# Redesigning a two-helix minibinder against a cupin domain, one trial at a time

The target is a cupin domain-containing protein, and the sequence used here may be one domain of it. Cupins are known for their compact β-barrel fold.

Target sequence: MDSDTGLRFVPPGEAEVEWVRDSKHEWLVRNGLTGPGELAMVRVTMEPGQFHAFHCHPRMEEILYYVSGRGIQWVGKEKSEMGAGDTAHIPMGEVHATYNPFDEPLVFLAILTPAVFDGNETRDLAEEEPWASMGGV

The binder is a 70-residue minibinder that meets the target through two helices.

Starting binder sequence: NKKLREELLDLLWAMFQAHVKEREKDVGEKTEGIEDEEERRKLANKLRREYMKEPWKEYEEEEAKIIAAN

The two are predicted to dock like this:
């Protein structure tokens, strides 16, 4: 009977909230919340001073779209200051990190595909070389 | 010069990372006794904001000097 379940429309109150190192993650599109699909999208709020250390998604490609505020975005060893309206493309498996050194909250959307969350979707690299030396800045 | 620049930037990052690690430890110690998770998180984030302003500013200034010199 219910072979295709999940929301089609996700108002703010229906997001699944997850806190990752005190950063709010609001899942807006995710298998199990929305219907089955290849996309996931999460709205992330990083408070001033918060740092998402170097990591990668071995089997997912990712887009970061900055909604408000500013941040420092690494993709591999390259970095850029990003602000509202800016986009970072993170190829599958590419190491990346985000830091908010500014005085206002940073809000961005992370869009990931294919959305396969089996417990091995993220690999933390901040304590491994070269990233430990290059600086999980 | 590119290799020297990379080595200097790596050292600068290591110094900055040491500040980050030290401050995260202090944040943890100062917030450990707070039972209300929302209250704990608000204080932790306030501390992070204050603790990282000066180290990040110093990092940016030294980074710019290294890039300009090399």
């Amino acid at each position: 009977m219910d072979s295709d379940t999940g929301l089609r429309f996700v108002p703010p109150g229906e997001a699944e909230v997850e806190w990752v190192r005190d950063s709010k993650h609001e899942w807006l599109v995710r298998n199990g919340l929305t219907g089955p699909g290849e996309l996931a999208m999460v709205r992330v709020t990083m408070e001033p001073g918060q740092f998402h250390a170097f990591h990668c998604h071995p089997r997912m490609e990712e887009i970061l779209y900055y909604v408000s505020g500013r941040g420092i975005q690494w993709v591999g060893k390259e970095k850029s200051e990003m602000g509202a309206g800016d986009t970072a493309h993170i190829p599958m498996g590419e190491v990346h990190a985000t830091y908010n050194p500014f005085d206002e909250p940073l809000v961005f959307l992370a869009i990931l595909t294919p959305a396969v969350f089996d417990g091995n979707e993220t690999r933390d690299l901040a304590e491994e070389e070269p990233w430990a030396s290059m600086g999980g800045v | 010069n590119k290799k020297l620049r990379e080595e200097l930037l790596d050292l600068l990052w290591a110094m900055f990372q040491a500040h980050v690690k030290e401050r995260e430890k202090d944040v943890g110690e100062k917030t450990e006794g707070i039972e209300d998770e929302e209250e704990r998180r608000k204080l932790a984030n306030k501390l992070r904001r204050e603790y990282m302003k000066e180290p990040w500013k110093e990092y940016e200034e030294e980074e710019a000097k290294i890039i300009a010199a090399n």

All the structures and binding effects described here are computed predictions; none were measured in a laboratory.

In the starting model, helix 1 placed W13 against the target's M134 and G135, and F16 against its Y99. Helix 2 made most of the other contacts. Near its beginning, the binder's R40 and R48 formed salt bridges with the target's D22, and R41 lay across W19 and D22. E37 also sat near D22, although both are negatively charged. Further along, N45 hydrogen-bonded to Q50, R49 packed on P48, and W56 covered I72, Y99 and P101. K53 and E63 made salt bridges with the target's D103 and K79.

Each trial below altered the current lead, which at first was this starting design. A variant replaced the lead only if it was predicted to bind better.

## Trial 1: E37->K

The mutation was E37->K, near the start of helix 2. Predicted affinity for the target was lower than the current lead's, so E37 stayed. The original glutamate sat close to the target's D22, an apparently unfavorable pairing of like charges. Yet K37 made no steady contact with the target, and the neighboring R40 lost its salt bridge with D22. W13 also lost its packing on G135. Losing the R40 salt bridge probably cost more than removing the repulsion gained.

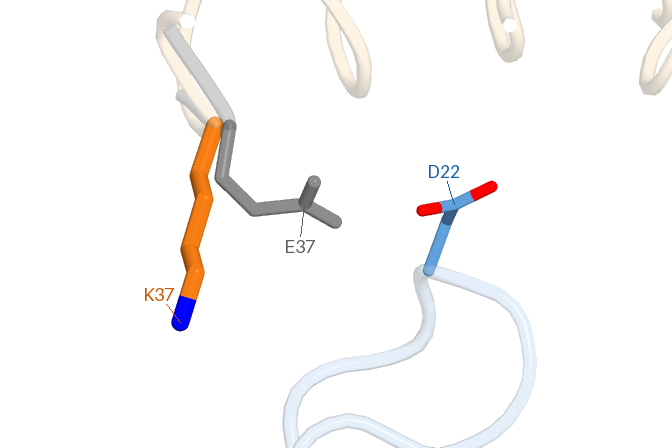
E37->K near the target's D22, with the old side chain in gray, the new one in orange and the target in blue. Here and below, any dashes link polar atoms that lie close in one sampled model; the text follows the consensus of the predictions, so the two can differ.

## Trial 2: R41->F, M52->Y, W56->V

Three mutations on helix 2 came together: R41->F, M52->Y and W56->V. Their predicted consequence for complex formation was a large loss, and the lead was unchanged. In the lead, R41 lay on the target's W19 and D22, M52 had only slight contact with G49 and Y99, and W56 packed on I72, Y99 and P101. The model could not place the variant reliably, so the new side chains' contacts are unknown. Valine's much smaller surface at position 56 may have contributed, but the trial cannot separate the three changes.

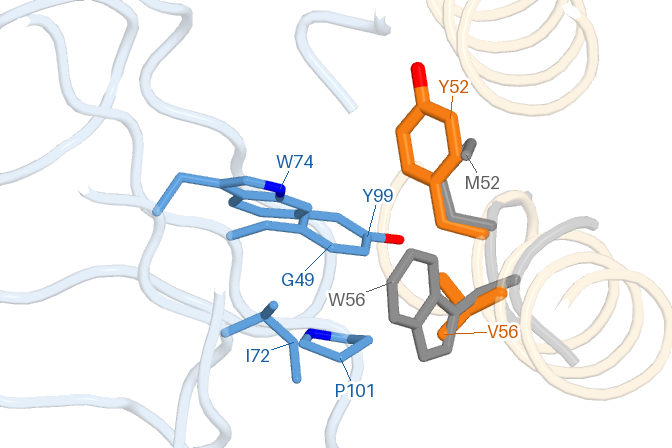
W56->V and M52->Y, laid onto the earlier design's pose, with the target's G49, I72, W74, Y99 and P101.

## Trial 3: Q17->D, K21->G, R41->N

This trial combined Q17->D and K21->G on helix 1 with R41->N on helix 2. Binding was predicted to worsen greatly, and none of the three was kept. Q17 had grazed the target's G135 and G136, K21 had grazed E127, and R41 had packed on W19 and D22. No dependable placement emerged for the variant. Glycine is a poor helix former, so K21->G may have loosened helix 1, though the other two changes could matter as much.

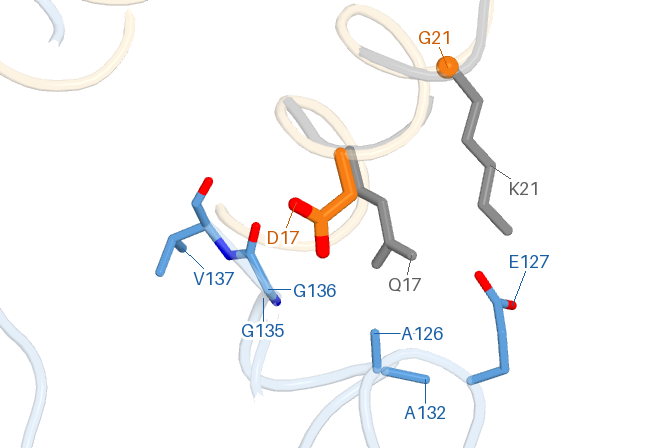
Q17->D and K21->G, laid onto the earlier design's pose, near the target's E127, G135, G136 and V137.

## Trial 4: E37->I

Position 37 was changed again, this time by E37->I alone. With it applied, binding to the target was presumably reduced, and the lead kept its glutamate. Isoleucine removed the negative charge near the target's D22 but found no steady contact of its own. W13 gained packing on the target's F54, while R40 again lost its salt bridge with D22. That lost charge pairing is the likeliest reason, since an uncharged side chain at 37 could not replace it.

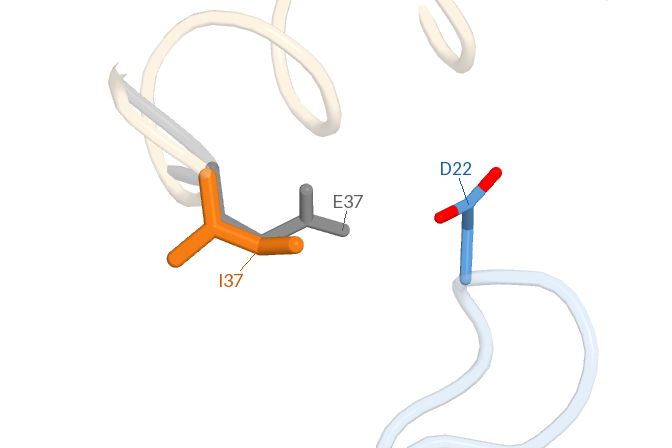
E37->I near the target's D22.

## Trial 5: L9->E, Q17->M, V20->L

Three mutations fell on helix 1: L9->E, Q17->M and V20->L. After them, the predicted affinity for the target was higher, and all three entered the current lead. Position 9 had no steady target contact before or after. Q17 had only grazed G135 and G136, whereas M17 packed on Y99, G135 and V137. V20 had touched nothing steadily, whereas L20 packed on F51 and Y99. W56 gained F102, while W13 gave up M134 and G135 as packing partners and N45 gave up E47. The added nonpolar contact from M17 and L20 probably helped, but the three mutations were not tested apart.

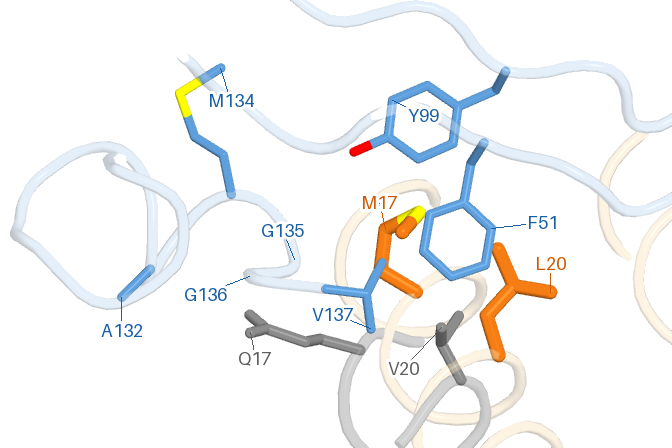
Q17->M and V20->L, with the target's F51, Y99, G135, G136 and V137.

## Trial 6: E22->D, E60->R, E63->K

The next set was E22->D on helix 1, with E60->R and E63->K toward the end of helix 2. Predicted affinity was higher than the current lead's, and the set was carried forward. Position 22 had no steady target contact before or after. E60 had brushed F102, while R60 sat near the target's R70, a pairing of like charges. E63's original salt bridge with K79 was no longer steady in the lead, and K63 made no steady contact either. These contacts do not explain the improvement.

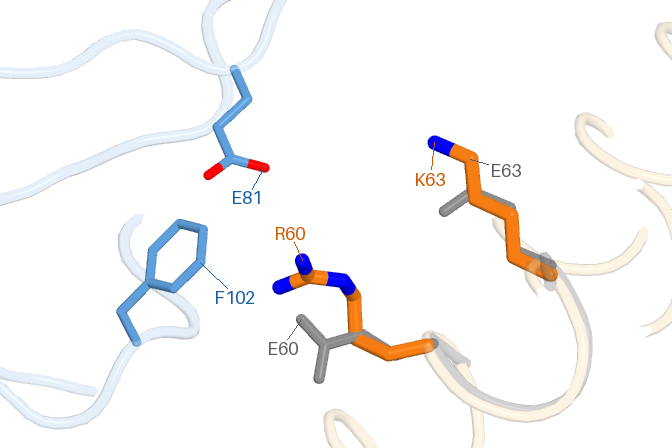
E60->R and E63->K near the target's E81 and F102.

## Trial 7: W13->V, E24->S, R49->F

This trial joined W13->V and E24->S on helix 1 to R49->F on helix 2. The predicted consequence for complex formation was a large loss, and the lead stood. There, W13 packed on the target's I72, W74 and Y99 and hydrogen-bonded to the backbone of M134. E24 packed on F51, and R49 packed on P48 and paired with E47. The variant had no reliable modelled position. Valine is far smaller than tryptophan and its side chain cannot hydrogen-bond, a likely but unisolated part of the loss.

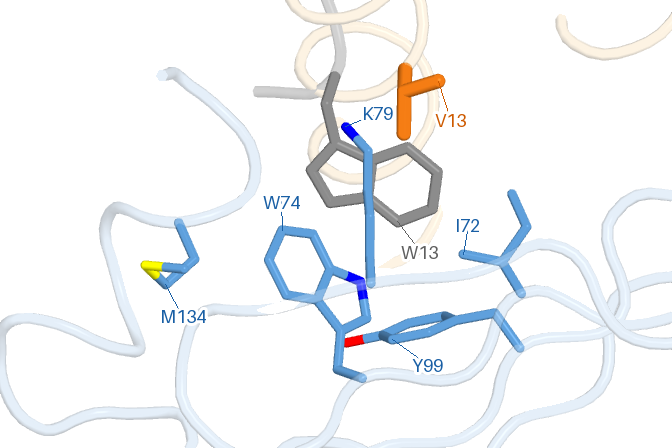
W13->V, with the target's I72, W74, K79, Y99 and M134.

## Trial 8: E37->Y, R41->K, M52->P

All three mutations here were on helix 2: E37->Y, R41->K and M52->P. Binding was predicted to worsen greatly, so the lead did not change. E37 had sat near D22, R41 had packed on W19 and D22, and M52 had packed on G49 and P101. The model again gave no trustworthy arrangement of the two proteins. Proline tends to disrupt a helix when placed within it, so M52->P may have disturbed the surface that carries these contacts.

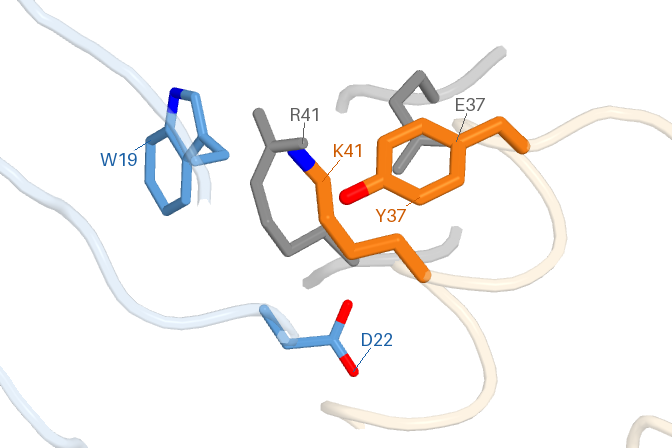
R41->K and E37->Y near the target's W19 and D22.

## Trial 9: R48->H, R49->V, W56->F

R48->H, R49->V and W56->F were made together on helix 2. With them applied, binding was presumably much reduced, and the lead was retained. R48 had paired with D22 and packed on it and G49. R49 had paired with E47 and rested on P48, and W56 had covered I72, P101 and F102. The variant's placement was too uncertain to say what replaced these contacts. Valine has no charge to pair with E47, which may account for some of the loss.

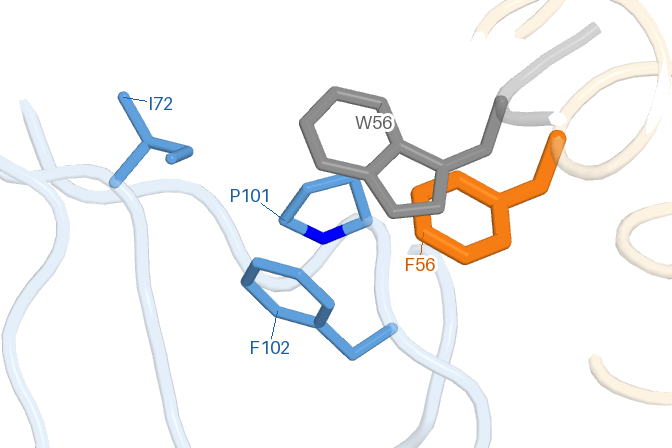
W56->F, with the target's I72, P101 and F102.

## Trial 10: E24->I, R41->K, N45->K

E24->I on helix 1 was combined with R41->K and N45->K on helix 2. After these mutations, the predicted affinity was much lower, and the lead remained as it was. E24 had packed on F51, and R41 on W19 and D22. N45 had hydrogen-bonded to Q50 and to the backbone of D22. No settled complex was predicted. Lysine is longer than asparagine and charged, so it may have fitted poorly where a compact, neutral side chain had made those hydrogen bonds.

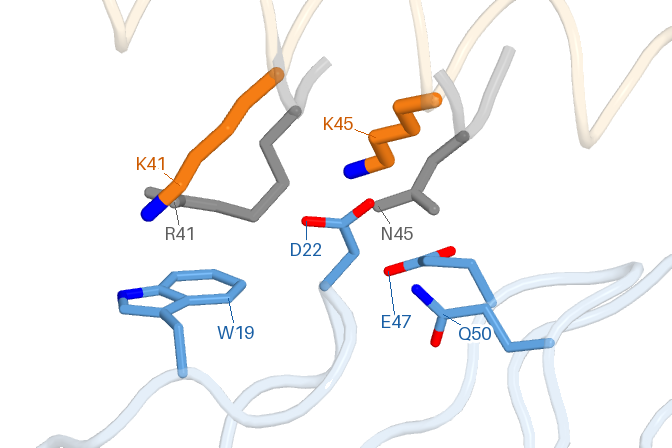
N45->K and R41->K, laid onto the earlier design's pose, with the target's W19, D22, E47 and Q50.

## Trial 11: E37->N, R48->W, Y59->W

Helix 2 took three more mutations: E37->N, R48->W and Y59->W. Predicted affinity was much lower than the current lead's, and none was adopted. E37 had been near D22, R48 had both paired with D22 and packed on D22 and G49, and Y59 had only skimmed K79. The variant's pose was not dependable. Tryptophan is uncharged and cannot replace arginine's salt bridge with D22, a probable contributor among the three.

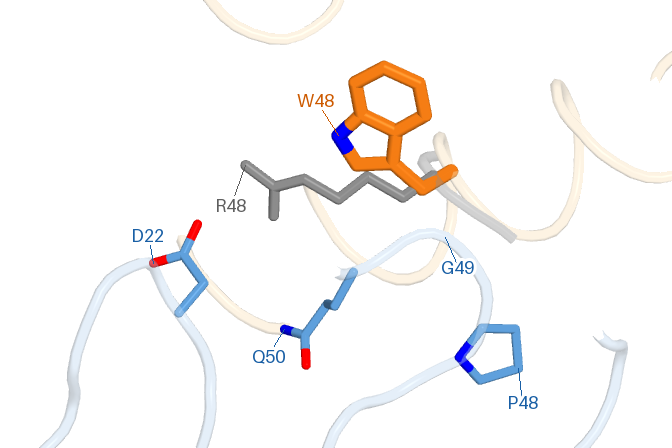
R48->W, laid onto the earlier design's pose, with the target's D22, P48, G49 and Q50.

## Trial 12: R40->K, R49->K, M52->P

This set paired two arginine-to-lysine changes, R40->K and R49->K, with M52->P. The predicted consequence for complex formation was a large loss, leaving the lead in place. The binder shifted on the target, and none of the three new side chains made steady contact. Gone were R40's salt bridge with D22, R49's with E47, and M52's packing on G49 and P101. N45 also lost its hydrogen bond to the backbone of D22. New contacts from M17 to G136, R23 to the backbone of G49, and R60 to F102 did not compensate. Both lysines kept their positive charge, so a helix disturbed by proline is a plausible reason.

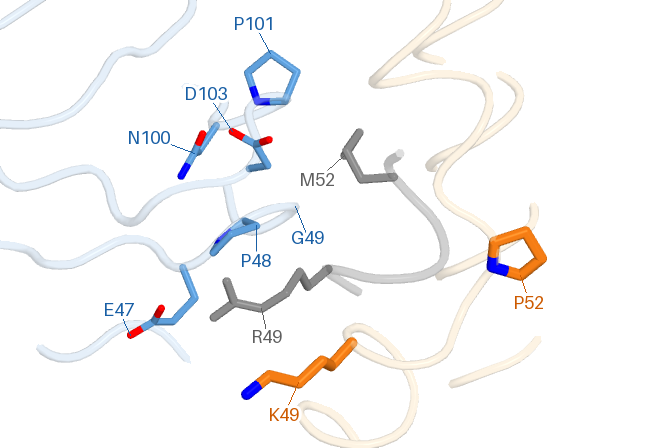
R49->K and M52->P, with the target's E47, P48, G49, P101 and D103.

## Trial 13: R41->Y, W56->Y, R60->H

The three mutations were R41->Y, W56->Y and R60->H, all on helix 2. Binding was predicted to worsen greatly, and the lead was kept. R41 had packed on W19 and D22, W56 on I72, P101 and F102, while R60 had only sat near the like-charged R70. The model offered no firm placement for the new side chains. Tyrosine is smaller than tryptophan and has a polar hydroxyl, so it may have served the largely nonpolar patch under W56 less well.

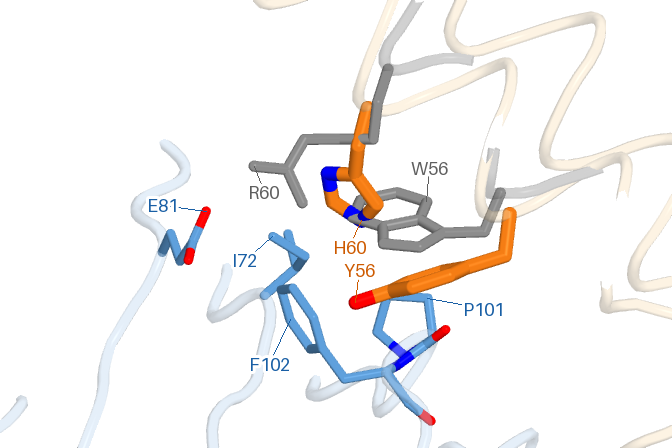
W56->Y and R60->H, laid onto the earlier design's pose, near the target's I72, E81, P101 and F102.

## Trial 14: W13->V, M17->Y, W56->F

W13->V and M17->Y on helix 1 were joined by W56->F on helix 2. With all three applied, binding was presumably much reduced, and the lead held its place. This time the new contacts could be modelled. V13 packed only on W74 and K79, losing I72, Y99 and the hydrogen bond to M134's backbone. Y17 kept G135 and gained F51 but lost Y99 and V137. F56 kept P101 and F102 but lost I72. A new salt bridge from D10 to K79 and a hydrogen bond from R23 to G49's backbone did not make up the difference. The smaller side chains at 13 and 56 probably left less nonpolar contact.

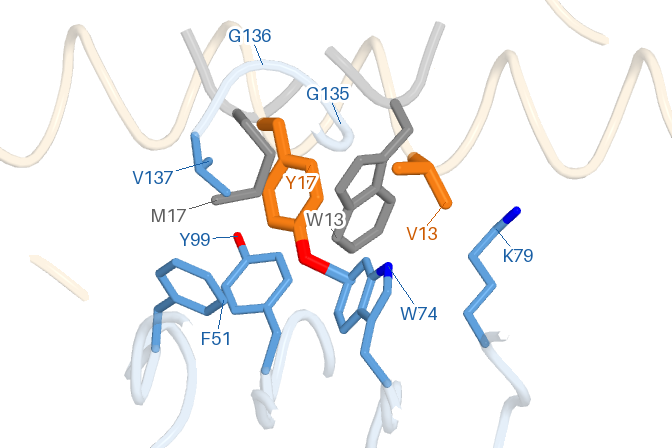
M17->Y and W13->V, with the target's F51, W74, K79, Y99, G135 and V137.

## Trial 15: H19->F

A single mutation, H19->F, was made on helix 1. After it, the predicted affinity for the target was lower, so H19 stayed. Neither histidine nor phenylalanine made steady contact with the target. Elsewhere, M52 gained packing on P48 and R48 lost its packing on G49. These small rearrangements do not clearly explain the result.

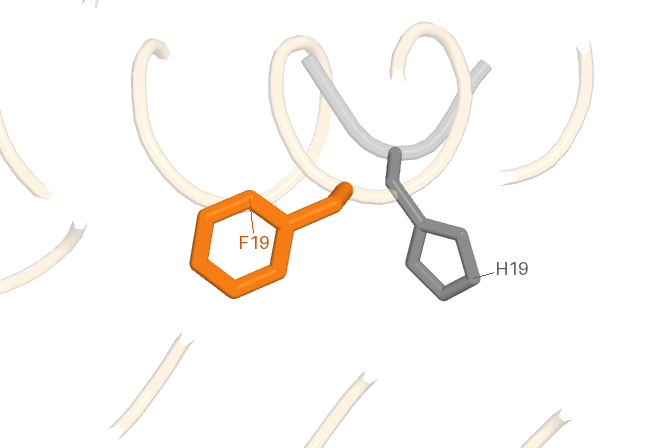
H19->F on helix 1, where no target residue is close enough to be drawn.

## Trial 16: P55->F

P55->F changed the residue just before W56 on helix 2. Predicted affinity was higher than the current lead's, and F55 was carried forward. P55 had no steady target contact, and F55 only grazed P101. The larger changes came elsewhere: L12 gained packing on P101 and F102, while R49 lost both its salt bridge with E47 and its packing on P48. R48 lost G49, and E9 came near the like-charged E81. The new nonpolar contact from L12 probably outweighed these losses.

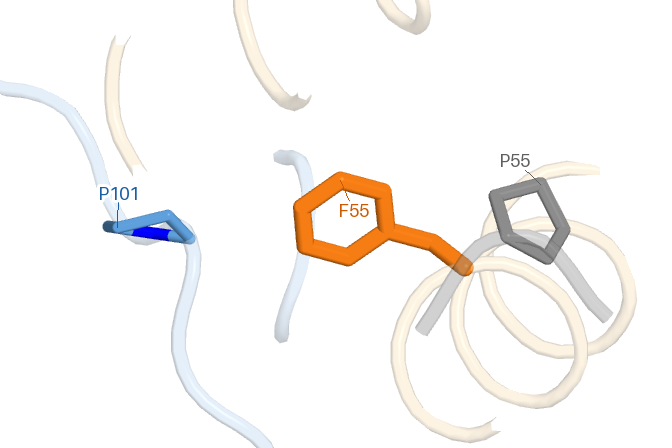
P55->F near the target's P101, with the old binder laid onto the new pose.

## Trial 17: L12->W

Helix 1 received one mutation, L12->W. Its predicted consequence for complex formation was no real difference, and the lead kept leucine. L12 had packed on P101 and F102, while W12 packed on P101 and I72. R48 and R49 regained packing on G49 and P48, but F16 lost G49 and E24 lost V137. One nonpolar partner was largely exchanged for another, which may be why the change came out even.

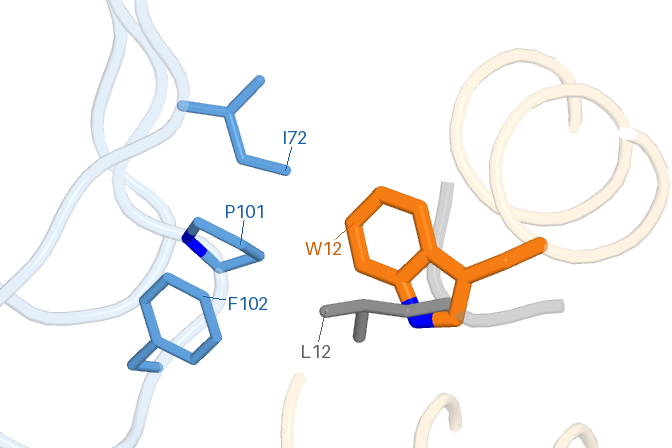
L12->W, with the target's I72, P101 and F102.

## Trial 18: M17->K, H19->F, R40->A

M17->K and H19->F on helix 1 were combined with R40->A on helix 2. Binding was predicted to worsen greatly, and the lead was unchanged. M17 had packed on Y99 and G135, H19 had no steady target contact, and R40 had paired with D22. The variant could not be placed reliably. H19->F had already been unfavorable alone, and alanine cannot form R40's salt bridge, so at least two of the changes may have contributed.

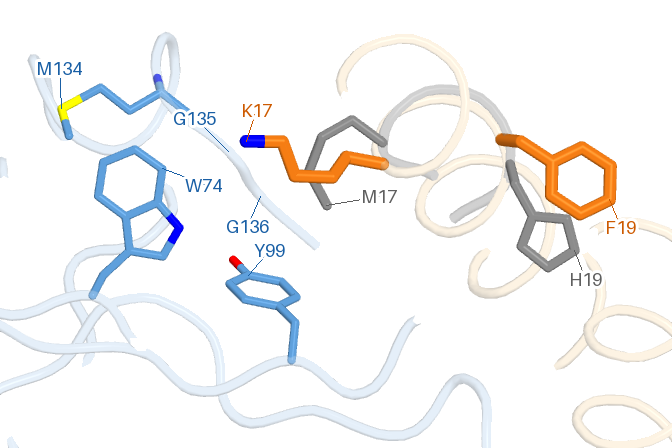
M17->K and H19->F, laid onto the earlier design's pose, near the target's Y99, M134, G135 and G136.

## The final design

The best design overall was the lead from trial 16. It carries L9->E, Q17->M, V20->L, E22->D, P55->F, E60->R and E63->K, and is predicted to bind far better than the starting design.

Final binder sequence: NKKLREELEDLLWAMFMAHLKDREKDVGEKTEGIEDEEERRKLANKLRREYMKEFWKEYREEKAKIIAAN

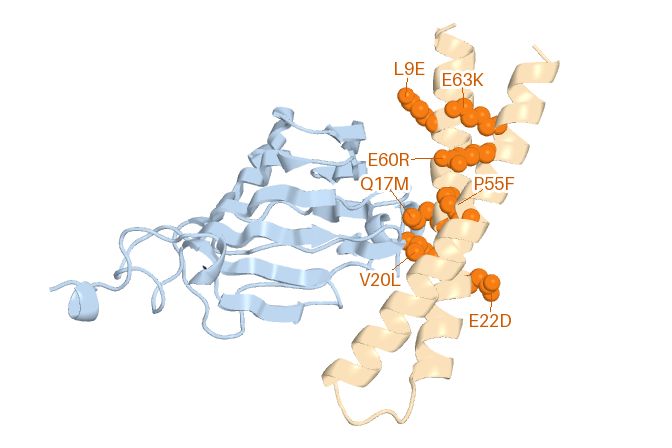
The whole final complex, with the target in pale blue, the binder in pale orange and the side chains that differ from the start as orange spheres.

## What this target wants from a binder

The predictions favor a nonpolar face on helix 1. In the final model, L12, W13, F16, M17 and L20 cover a patch that includes the target's F51, I72, W74, Y99, P101 and F102. Position 13 seems to want tryptophan, which adds a hydrogen bond to M134's backbone; both sets containing valine there fell far behind. Position 17 seems to suit methionine, while sets with aspartate, tyrosine or lysine fared badly. Position 12 tolerated either leucine or tryptophan.

On helix 2, the predictions favor positive charge facing D22, supplied by R40 and R48, with R41 lying across W19 and D22. Every set that altered one of these arginines was much worse, even when lysine preserved the charge, though none was changed alone. E37 is best left in place despite its like charge near D22, since both single replacements weakened predicted binding and lost R40's salt bridge. N45, which bonds to Q50 and D22's backbone, also looks worth keeping, on the evidence of one mixed set.

Position 56 appears to need tryptophan's full size against P101 and F102, as valine, phenylalanine and tyrosine all appeared in much weaker sets. Proline at 52 is best avoided, whereas replacing the proline at 55 with phenylalanine helped on its own. H19 should stay, although its contacts do not show why. The charge changes at 60 and 63 came as part of a favorable set, so their separate value remains open.